Reading a nanobody interface one change at a time

The target is a two-component system response regulator from Rhodocyclales, possibly one domain of it: MSQTKTLTTERGTPLRLLVVVPEQEGESAVERHLARTAAPGCEVIGRAFTETQALHRYFQCVPDVVILDCAVVPEEPARLVGLLKRMAPGSCIIALVGAADSVAACAARALGADAVGLLDDLSGLLDKLAAADTV

The starting design is a nanobody, and both chains are numbered sequentially as shown: QVKLEESGGGLVQAGGSLRLSCAASGRDFSNFAFGWFRQTPGKERELVAAIRRLGAGTHYADSVKGRFTISRDNAKSTVYLQMNSLKPEDTAVYYCAARETLTNQQYWGPGTQVTVSS

Predicted complex (target, then binder):
Amino acid sequence: MSQTKTLTTERGTPLRLLVVVPEQEGESAVERHLARTAAPGCEVIGRAFTETQALHRYFQCVPDVVILDCAVVPEEPARLVGLLKRMAPGSCIIALVGAADSVAACAARALGADAVGLLDDLSGLLDKLAAADTV
Amino acid sequence: QVKLEESGGGLVQAGGSLRLSCAASGRDFSNFAFGWFRQTPGKERELVAAIRRLGAGTHYADSVKGRFTISRDNAKSTVYLQMNSLKPEDTAVYYCAARETLTNQQYWGPGTQVTVSS
Repeated sequence: MSQTKTLTTERGTPLRLLVVVPEQEGESAVERHLARTAAPGCEVIGRAFTETQALHRYFQCVPDVVILDCAVVPEEPARLVGLLKRMAPGSCIIALVGAADSVAACAARALGADAVGLLDDLSGLLDKLAAADTV
Repeated sequence: QVKLEESGGGLVQAGGSLRLSCAASGRDFSNFAFGWFRQTPGKERELVAAIRRLGAGTHYADSVKGRFTISRDNAKSTVYLQMNSLKPEDTAVYYCAARETLTNQQYWGPGTQVTVSS
């Protein structure tokens, strides 16, 4: 039973996101999607293009959520999920995959990703995590 | 599955303070949001204070804002509610609740009585 009834919601700061995507010039598709769909509720506070960068940036930025495009390491598409969960067990990770029933999706779930989905699902996944982050 | 157990309730005079503790056991504490609810007879439970899993954000009912503080200690798997400047209106059974984001499962403690006398 979700029993929030008489609370005054404090206007919170945006969720602070670390985006981990394949290297490219300019904004990634993930960043463009976030700007289009989730801007007042989220803020991209960092980017990483490799697993090593992602681990460093995680502890540097202390983000609320890591958005991982599993194409960053196509041969090991969910490995970063496992690495982050071991190094920071409280980390919250959304893993973006090419298909919902793919090997990458199964691996991301098995390694403990908090949500797994397609880029088009991202704003919905963030909303679901934020909504579930109540009592 | 997680098991929650509250402690620290009791009788206190108006203007006084109490600290409630909620010990959590079972699963990884860091994957949960927590909250304190309270209930008086004949009324629905109301959320008093919540602490997010993400960003450590806190949220308070207007009636307690500035007087109560929720906090969590992940190393001790414990959530606290520091209650200051207590009023008779704060008299209730206080319940700890947890929600796991991966499963959307919610868990409740058995509750602890807080009684504030005038």

Every structure and every outcome below is computed, and no experiment has checked any of them.

What happens when R53 in CDR2 loses its charge? The first candidate makes the change R53Q. In the starting design, which is the first working design, the R53 side chain forms a salt bridge with the target's D114 and hydrogen-bonds to the backbone of S91. Its own backbone hydrogen-bonds to D133, and the target's K85, a like charge, sits close by. The change is predicted to be severely damaging, so the working design stays as it is. The model cannot place Q53 reliably, so its new contacts are unknown. A likely reason is that glutamine is polar but uncharged and cannot replace the salt bridge with D114.

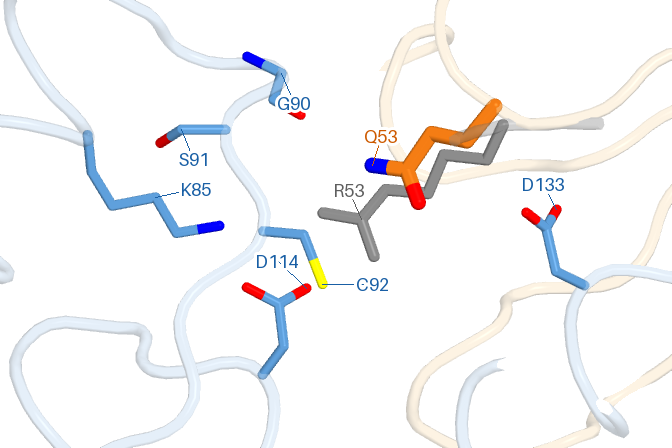
R53Q laid onto the earlier design's pose, with the old side chain in gray, the new one in orange and target residues including K85, S91, D114 and D133 in blue. Only one of the repeated predictions is pictured each time, with dashes for its possible hydrogen bonds; a bond that most other predictions lack is treated as absent in the text.

Could an aromatic ring serve at 53 if a positive charge is added nearby? This candidate pairs R53F with H59K, also in CDR2. R53 has the contacts just described, while the H59 side chain hydrogen-bonds to the backbone of the target's T8 and E10 and packs against T8 and T9. Predicted affinity decreases sharply, and the pair is dropped. Neither new side chain is positioned with any certainty. Phenylalanine cannot form a salt bridge with D114, which may contribute, but the two changes came together and their shares cannot be separated.

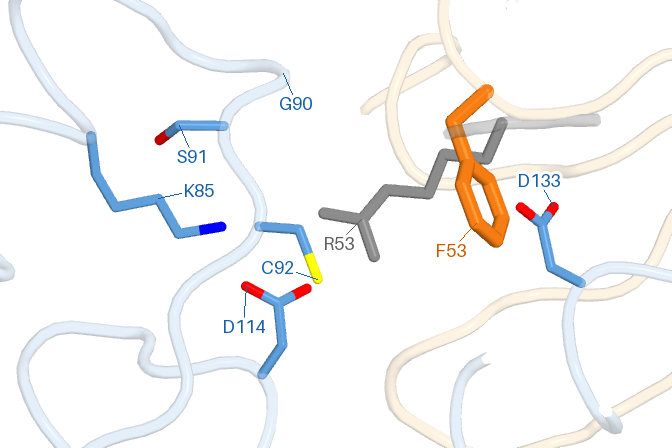
R53F laid onto the earlier design's pose, with target residues including K85, S91, D114 and D133.

Is there room for a side chain at G55? The change is G55L, in CDR2, where the glycine's backbone hydrogen-bonds to the target's D64. The model expects this to be very harmful, and the working design is unchanged. Where L55 would sit is unclear, so any explanation is tentative: leucine brings bulk to a place where glycine has no side chain at all.

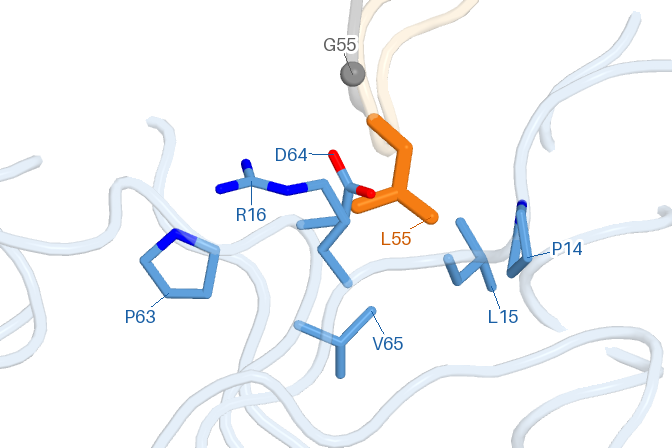
G55L laid onto the earlier design's pose, with target residues including L15, D64 and V65.

Does reshaping the neighbor of residue 53 alter the picture? Here R53Q is combined with L54I. L54 packs against the target's C92 and D133, and its backbone hydrogen-bonds to D133. The combination is predicted to be badly damaging and is not kept. Neither replacement gets a dependable position. R53Q is already harmful by itself, so the loss of charge probably matters here too, while the effect of L54I remains unknown.

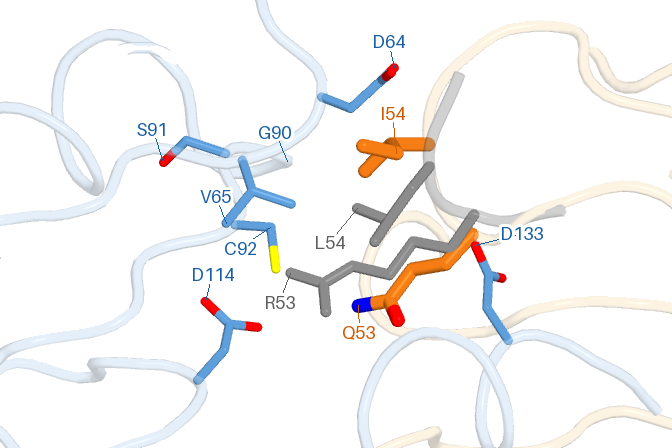
R53Q and L54I laid onto the earlier design's pose, with target residues including S91, C92, D114 and D133.

What if CDR1 gains a little bulk while CDR3 trades a charge for a ring? The candidate carries A33V and R99Y. A33 packs against the target's T134. The R99 side chain hydrogen-bonds to the backbone of T134 and V135 and packs against both. Predicted affinity falls a long way, and the working design is still the starting one. The new contacts cannot be read with confidence. Tyrosine lacks arginine's positive charge, which may matter, but nothing here separates its effect from that of the extra bulk at 33.

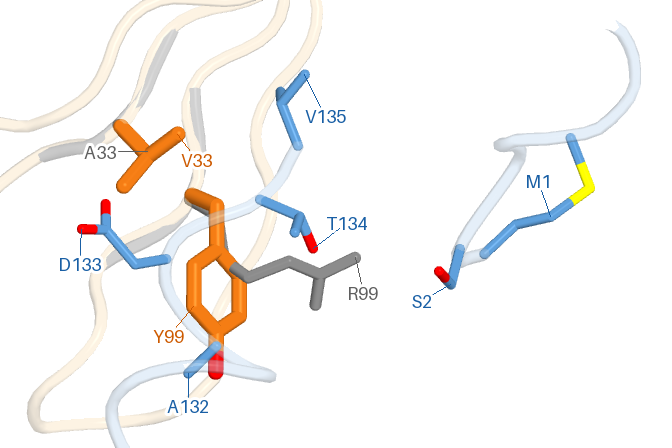
A33V and R99Y laid onto the earlier design's pose, with target residues including A132, D133, T134 and V135.

How much does the ring at F34 matter? The change is F34L, in CDR1, where the phenylalanine makes only a slight contact with the target's V135. It is predicted to be strongly advantageous, so F34L is carried forward into a new working design. L34 has the same slight contact with V135, and elsewhere L54 loses its packing against D133. These contacts do not explain the gain.

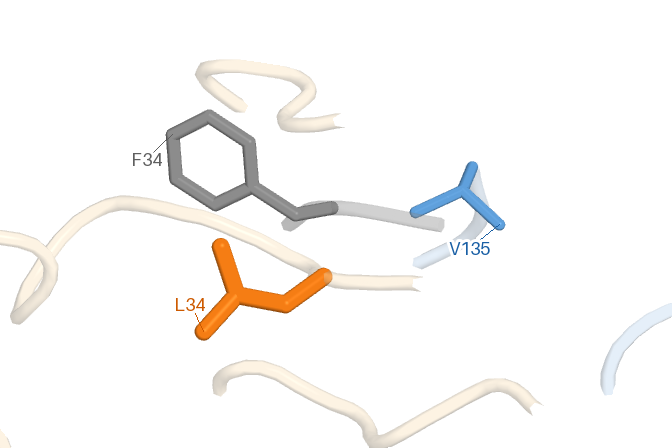
F34L, with target residue V135.

Does position 53 behave differently now that L34 is in place? R53Q is tried again, this time on the new working design. R53 keeps its salt bridge with D114, its closeness to K85 and its backbone hydrogen bond to D133, and its side chain now hydrogen-bonds to the backbone of both G90 and S91. The change is again predicted to be very harmful, and it is rejected. Q53 has no trustworthy placement, but the loss of charge opposite D114 remains a reasonable explanation.

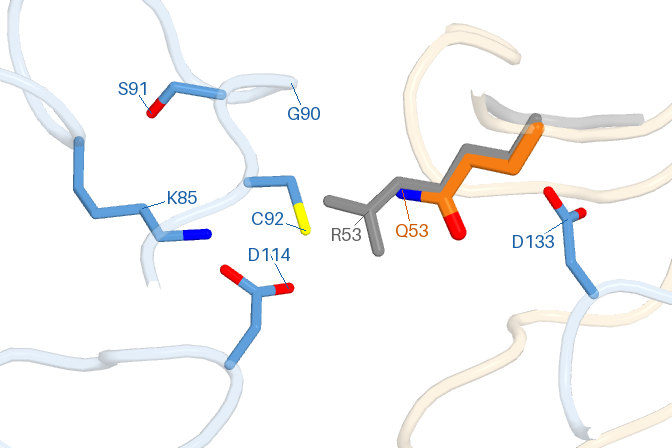
R53Q laid onto the earlier design's pose, with target residues including G90, S91, D114 and D133.

Would a long, flexible but uncharged side chain do at 53? R53M tests this against the same set of contacts. Predicted affinity decreases greatly, and R53 stays. The model gives no clear view of what M53 touches. Methionine has neither the charge to pair with D114 nor a good way to replace arginine's hydrogen bonds, which probably accounts for much of the loss.

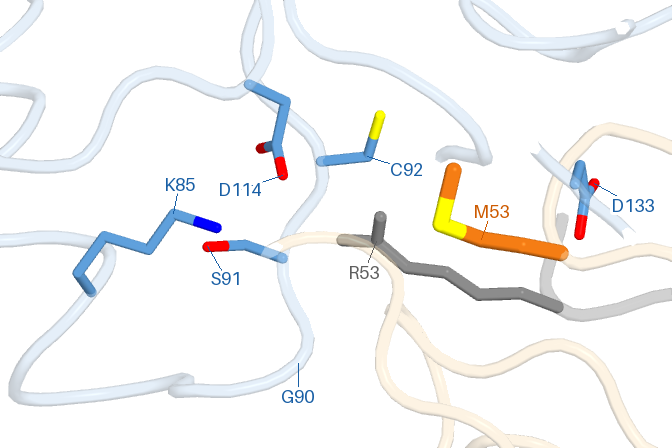
R53M, with target residues including K85, G90, S91, D114 and D133.

Can a large aromatic group at 55 find a partner on the target? The change is G55F, at the glycine whose backbone hydrogen-bonds to D64. The result is predicted to be heavily damaging, and the glycine is retained. F55 does pack against the target's L15, and L54 regains its packing against D133. However, the hydrogen bond to D64 disappears, as does the one from the R52 side chain to the backbone of A130. The new greasy contact apparently does not repay those polar losses.

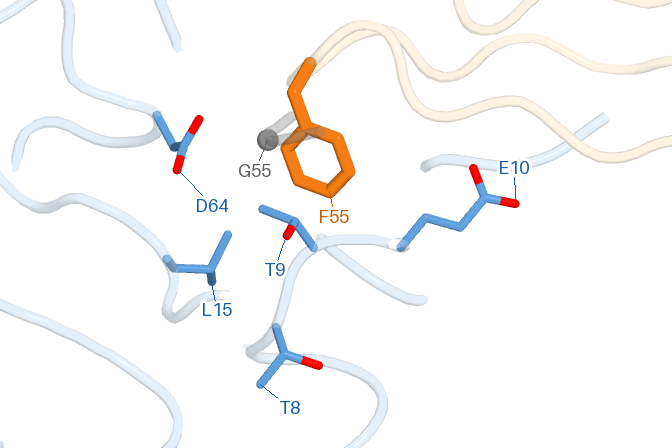
G55F, with target residues including L15 and D64.

What do a longer basic side chain at 59 and a greasier one at 101 bring? H59R and T101I are made together. In the working design, H59 hydrogen-bonds to the target's E10 and packs against it, while T101, in CDR3, has slight contacts with A132 and D133. The pair is predicted to be very harmful and is set aside. R59 leaves E10, packs against L7 and hydrogen-bonds to T134, while I101 packs against A132 and D133. Losing the contact with acidic E10 may hurt, but the new contacts do not explain so large a drop, and neither change can be blamed alone.

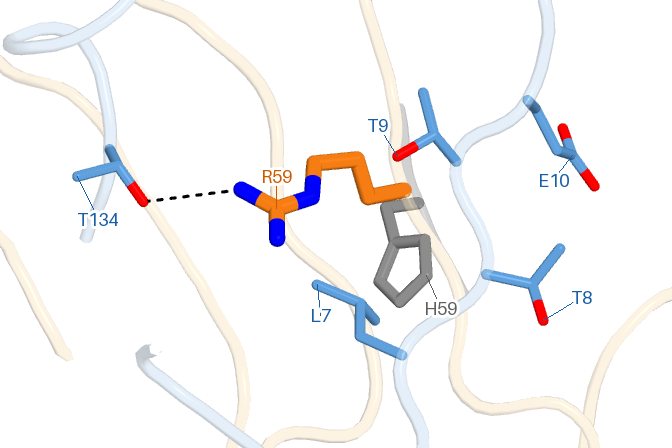
H59R, with target residues including L7, E10 and T134.

Does N31 need its hydrogen bond? The change is N31R, in CDR1, where the asparagine side chain hydrogen-bonds to the backbone of the target's P89. It is predicted to be tolerated, with affinity about the same, and the working design keeps N31. R31 makes only slight contacts with P89 and G90. The lost hydrogen bond therefore seems to count for little.

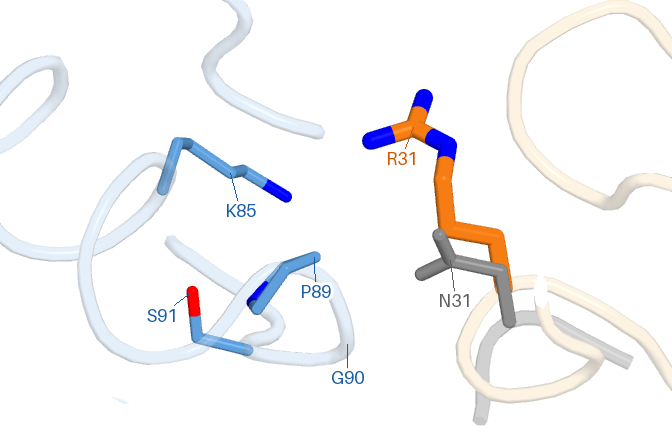
N31R, with target residues including K85, P89 and G90.

Can a short polar side chain stand in for R52? R52N alters a CDR2 residue whose side chain hydrogen-bonds to the backbone of A130 and packs against D133. A large loss of affinity is predicted, and R52 remains. N52 cannot be located with confidence. Asparagine is shorter and uncharged, so it is probably a poorer partner for acidic D133.

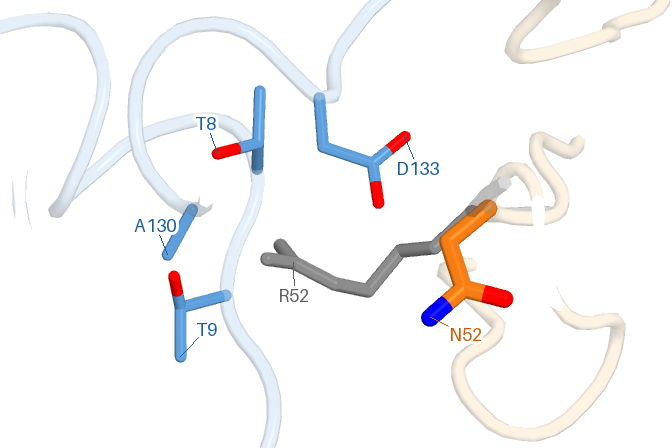
R52N laid onto the earlier design's pose, with target residues including A130 and D133.

What if R99 becomes purely hydrophobic? In R99I, the residue being replaced hydrogen-bonds through its side chain to the backbone of T134 and packs against T134 and V135. The model rates the change as deeply damaging, and it goes no further. The contacts of I99 are uncertain, but isoleucine's side chain cannot hydrogen-bond, which is a plausible reason for the loss.

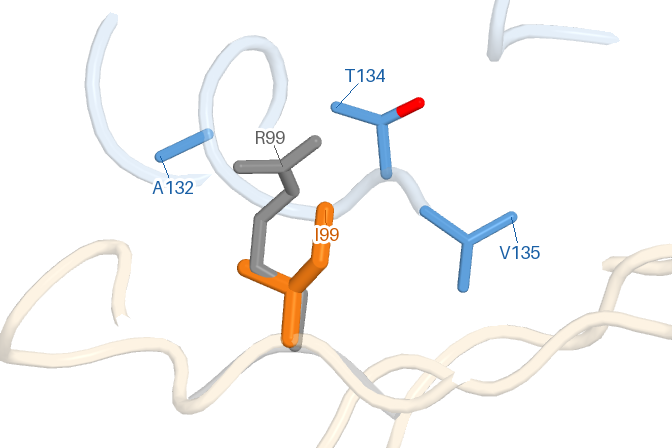
R99I laid onto the earlier design's pose, with target residues A132, T134 and V135.

Is there space to fill at A97? A97W puts the largest natural side chain at a CDR3 position that makes only slight contact with V135. Predicted affinity drops steeply, and A97 is kept. The model does not settle where W97 goes; the likeliest problem is simply its size.

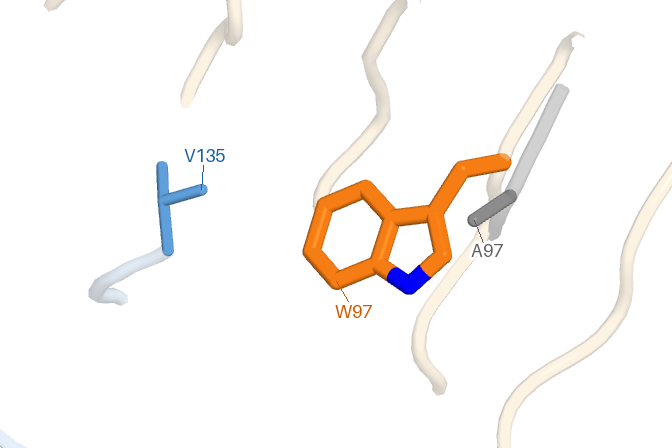
A97W, with target residue V135.

Could a ring at 54 and a small polar group at 55 work as a pair? The changes are L54Y and G55S. L54 packs against C92 and hydrogen-bonds to D133 through its backbone, while the backbone of G55 hydrogen-bonds to D64. Together they are predicted to be strongly harmful, and the working design does not move. Neither new residue has a reliable position, so the contacts cannot say which change does the damage.

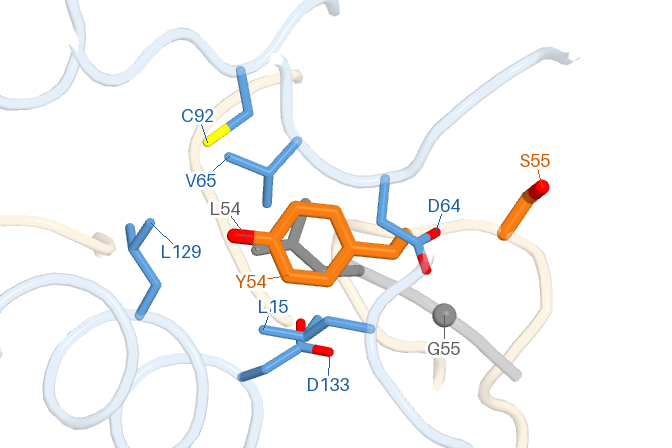
L54Y and G55S, with target residues including L15, D64, C92 and D133.

Does it matter which basic residue sits at 52 and 99? R52K and R99K are made together. R52 hydrogen-bonds to the backbone of A130 and packs against D133; R99 hydrogen-bonds to the backbone of T134 and packs against T134 and V135. The pair is predicted to be helpful, by a clear margin, and both changes are carried forward. K52 keeps its packing against D133 but loses the bond to A130. K99 hydrogen-bonds to the backbone of A132 and T134 and to T134's side chain, while giving up its packing. Both lysines preserve the positive charge, which may be why the swap is accepted, though the gain cannot be assigned to either one.

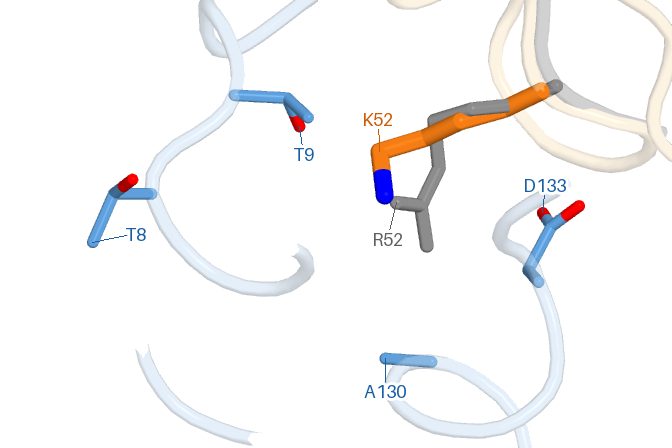
R52K, with target residues including A130 and D133.

The overall best is this last working design, the starting nanobody with F34L, R52K and R99K. Its predicted affinity is far better than the start's, and its modelled interface is moderately confident: QVKLEESGGGLVQAGGSLRLSCAASGRDFSNFALGWFRQTPGKERELVAAIKRLGAGTHYADSVKGRFTISRDNAKSTVYLQMNSLKPEDTAVYYCAAKETLTNQQYWGPGTQVTVSS

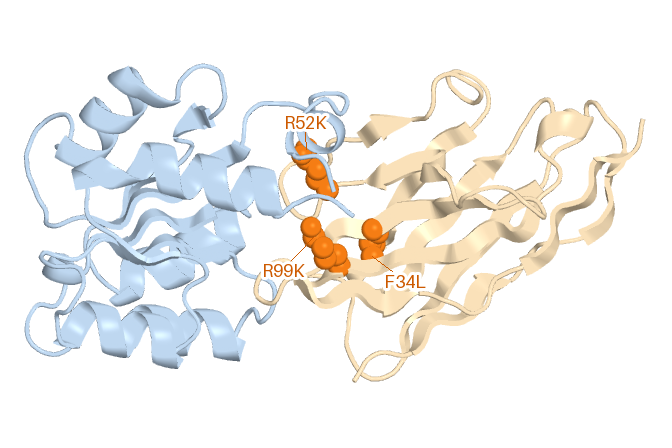
The whole final complex, with the target in pale blue, the binder in pale orange and the side chains that differ from the start as orange spheres.

What does this target want from a binder? The predictions favor a basic CDR2 facing its acidic residues. R53 is the clearest case: it pairs with D114 and hydrogen-bonds to the backbone of G90 and S91, and glutamine and methionine each fail there alone. Position 52, beside D133, favors a long, positively charged side chain; lysine is accepted as part of a pair, while asparagine is not. Position 99, near T134, favors a basic side chain that can hydrogen-bond, and isoleucine is a poor substitute.

Next to these, G55 is best left as glycine, since leucine and phenylalanine are each predicted to be harmful, and serine fares no better alongside L54Y. L54 itself packs against C92, but it was changed only in company, so its needs are less certain. The same doubt covers A33, H59 and T101. Position 97 favors a small residue over tryptophan, position 34 favors leucine over phenylalanine for reasons the contacts do not show, and position 31 appears free to vary, at least between asparagine and arginine. Above all, the predictions advise against giving up positive charge at 52 or 53, and against adding bulk at 55 or 97.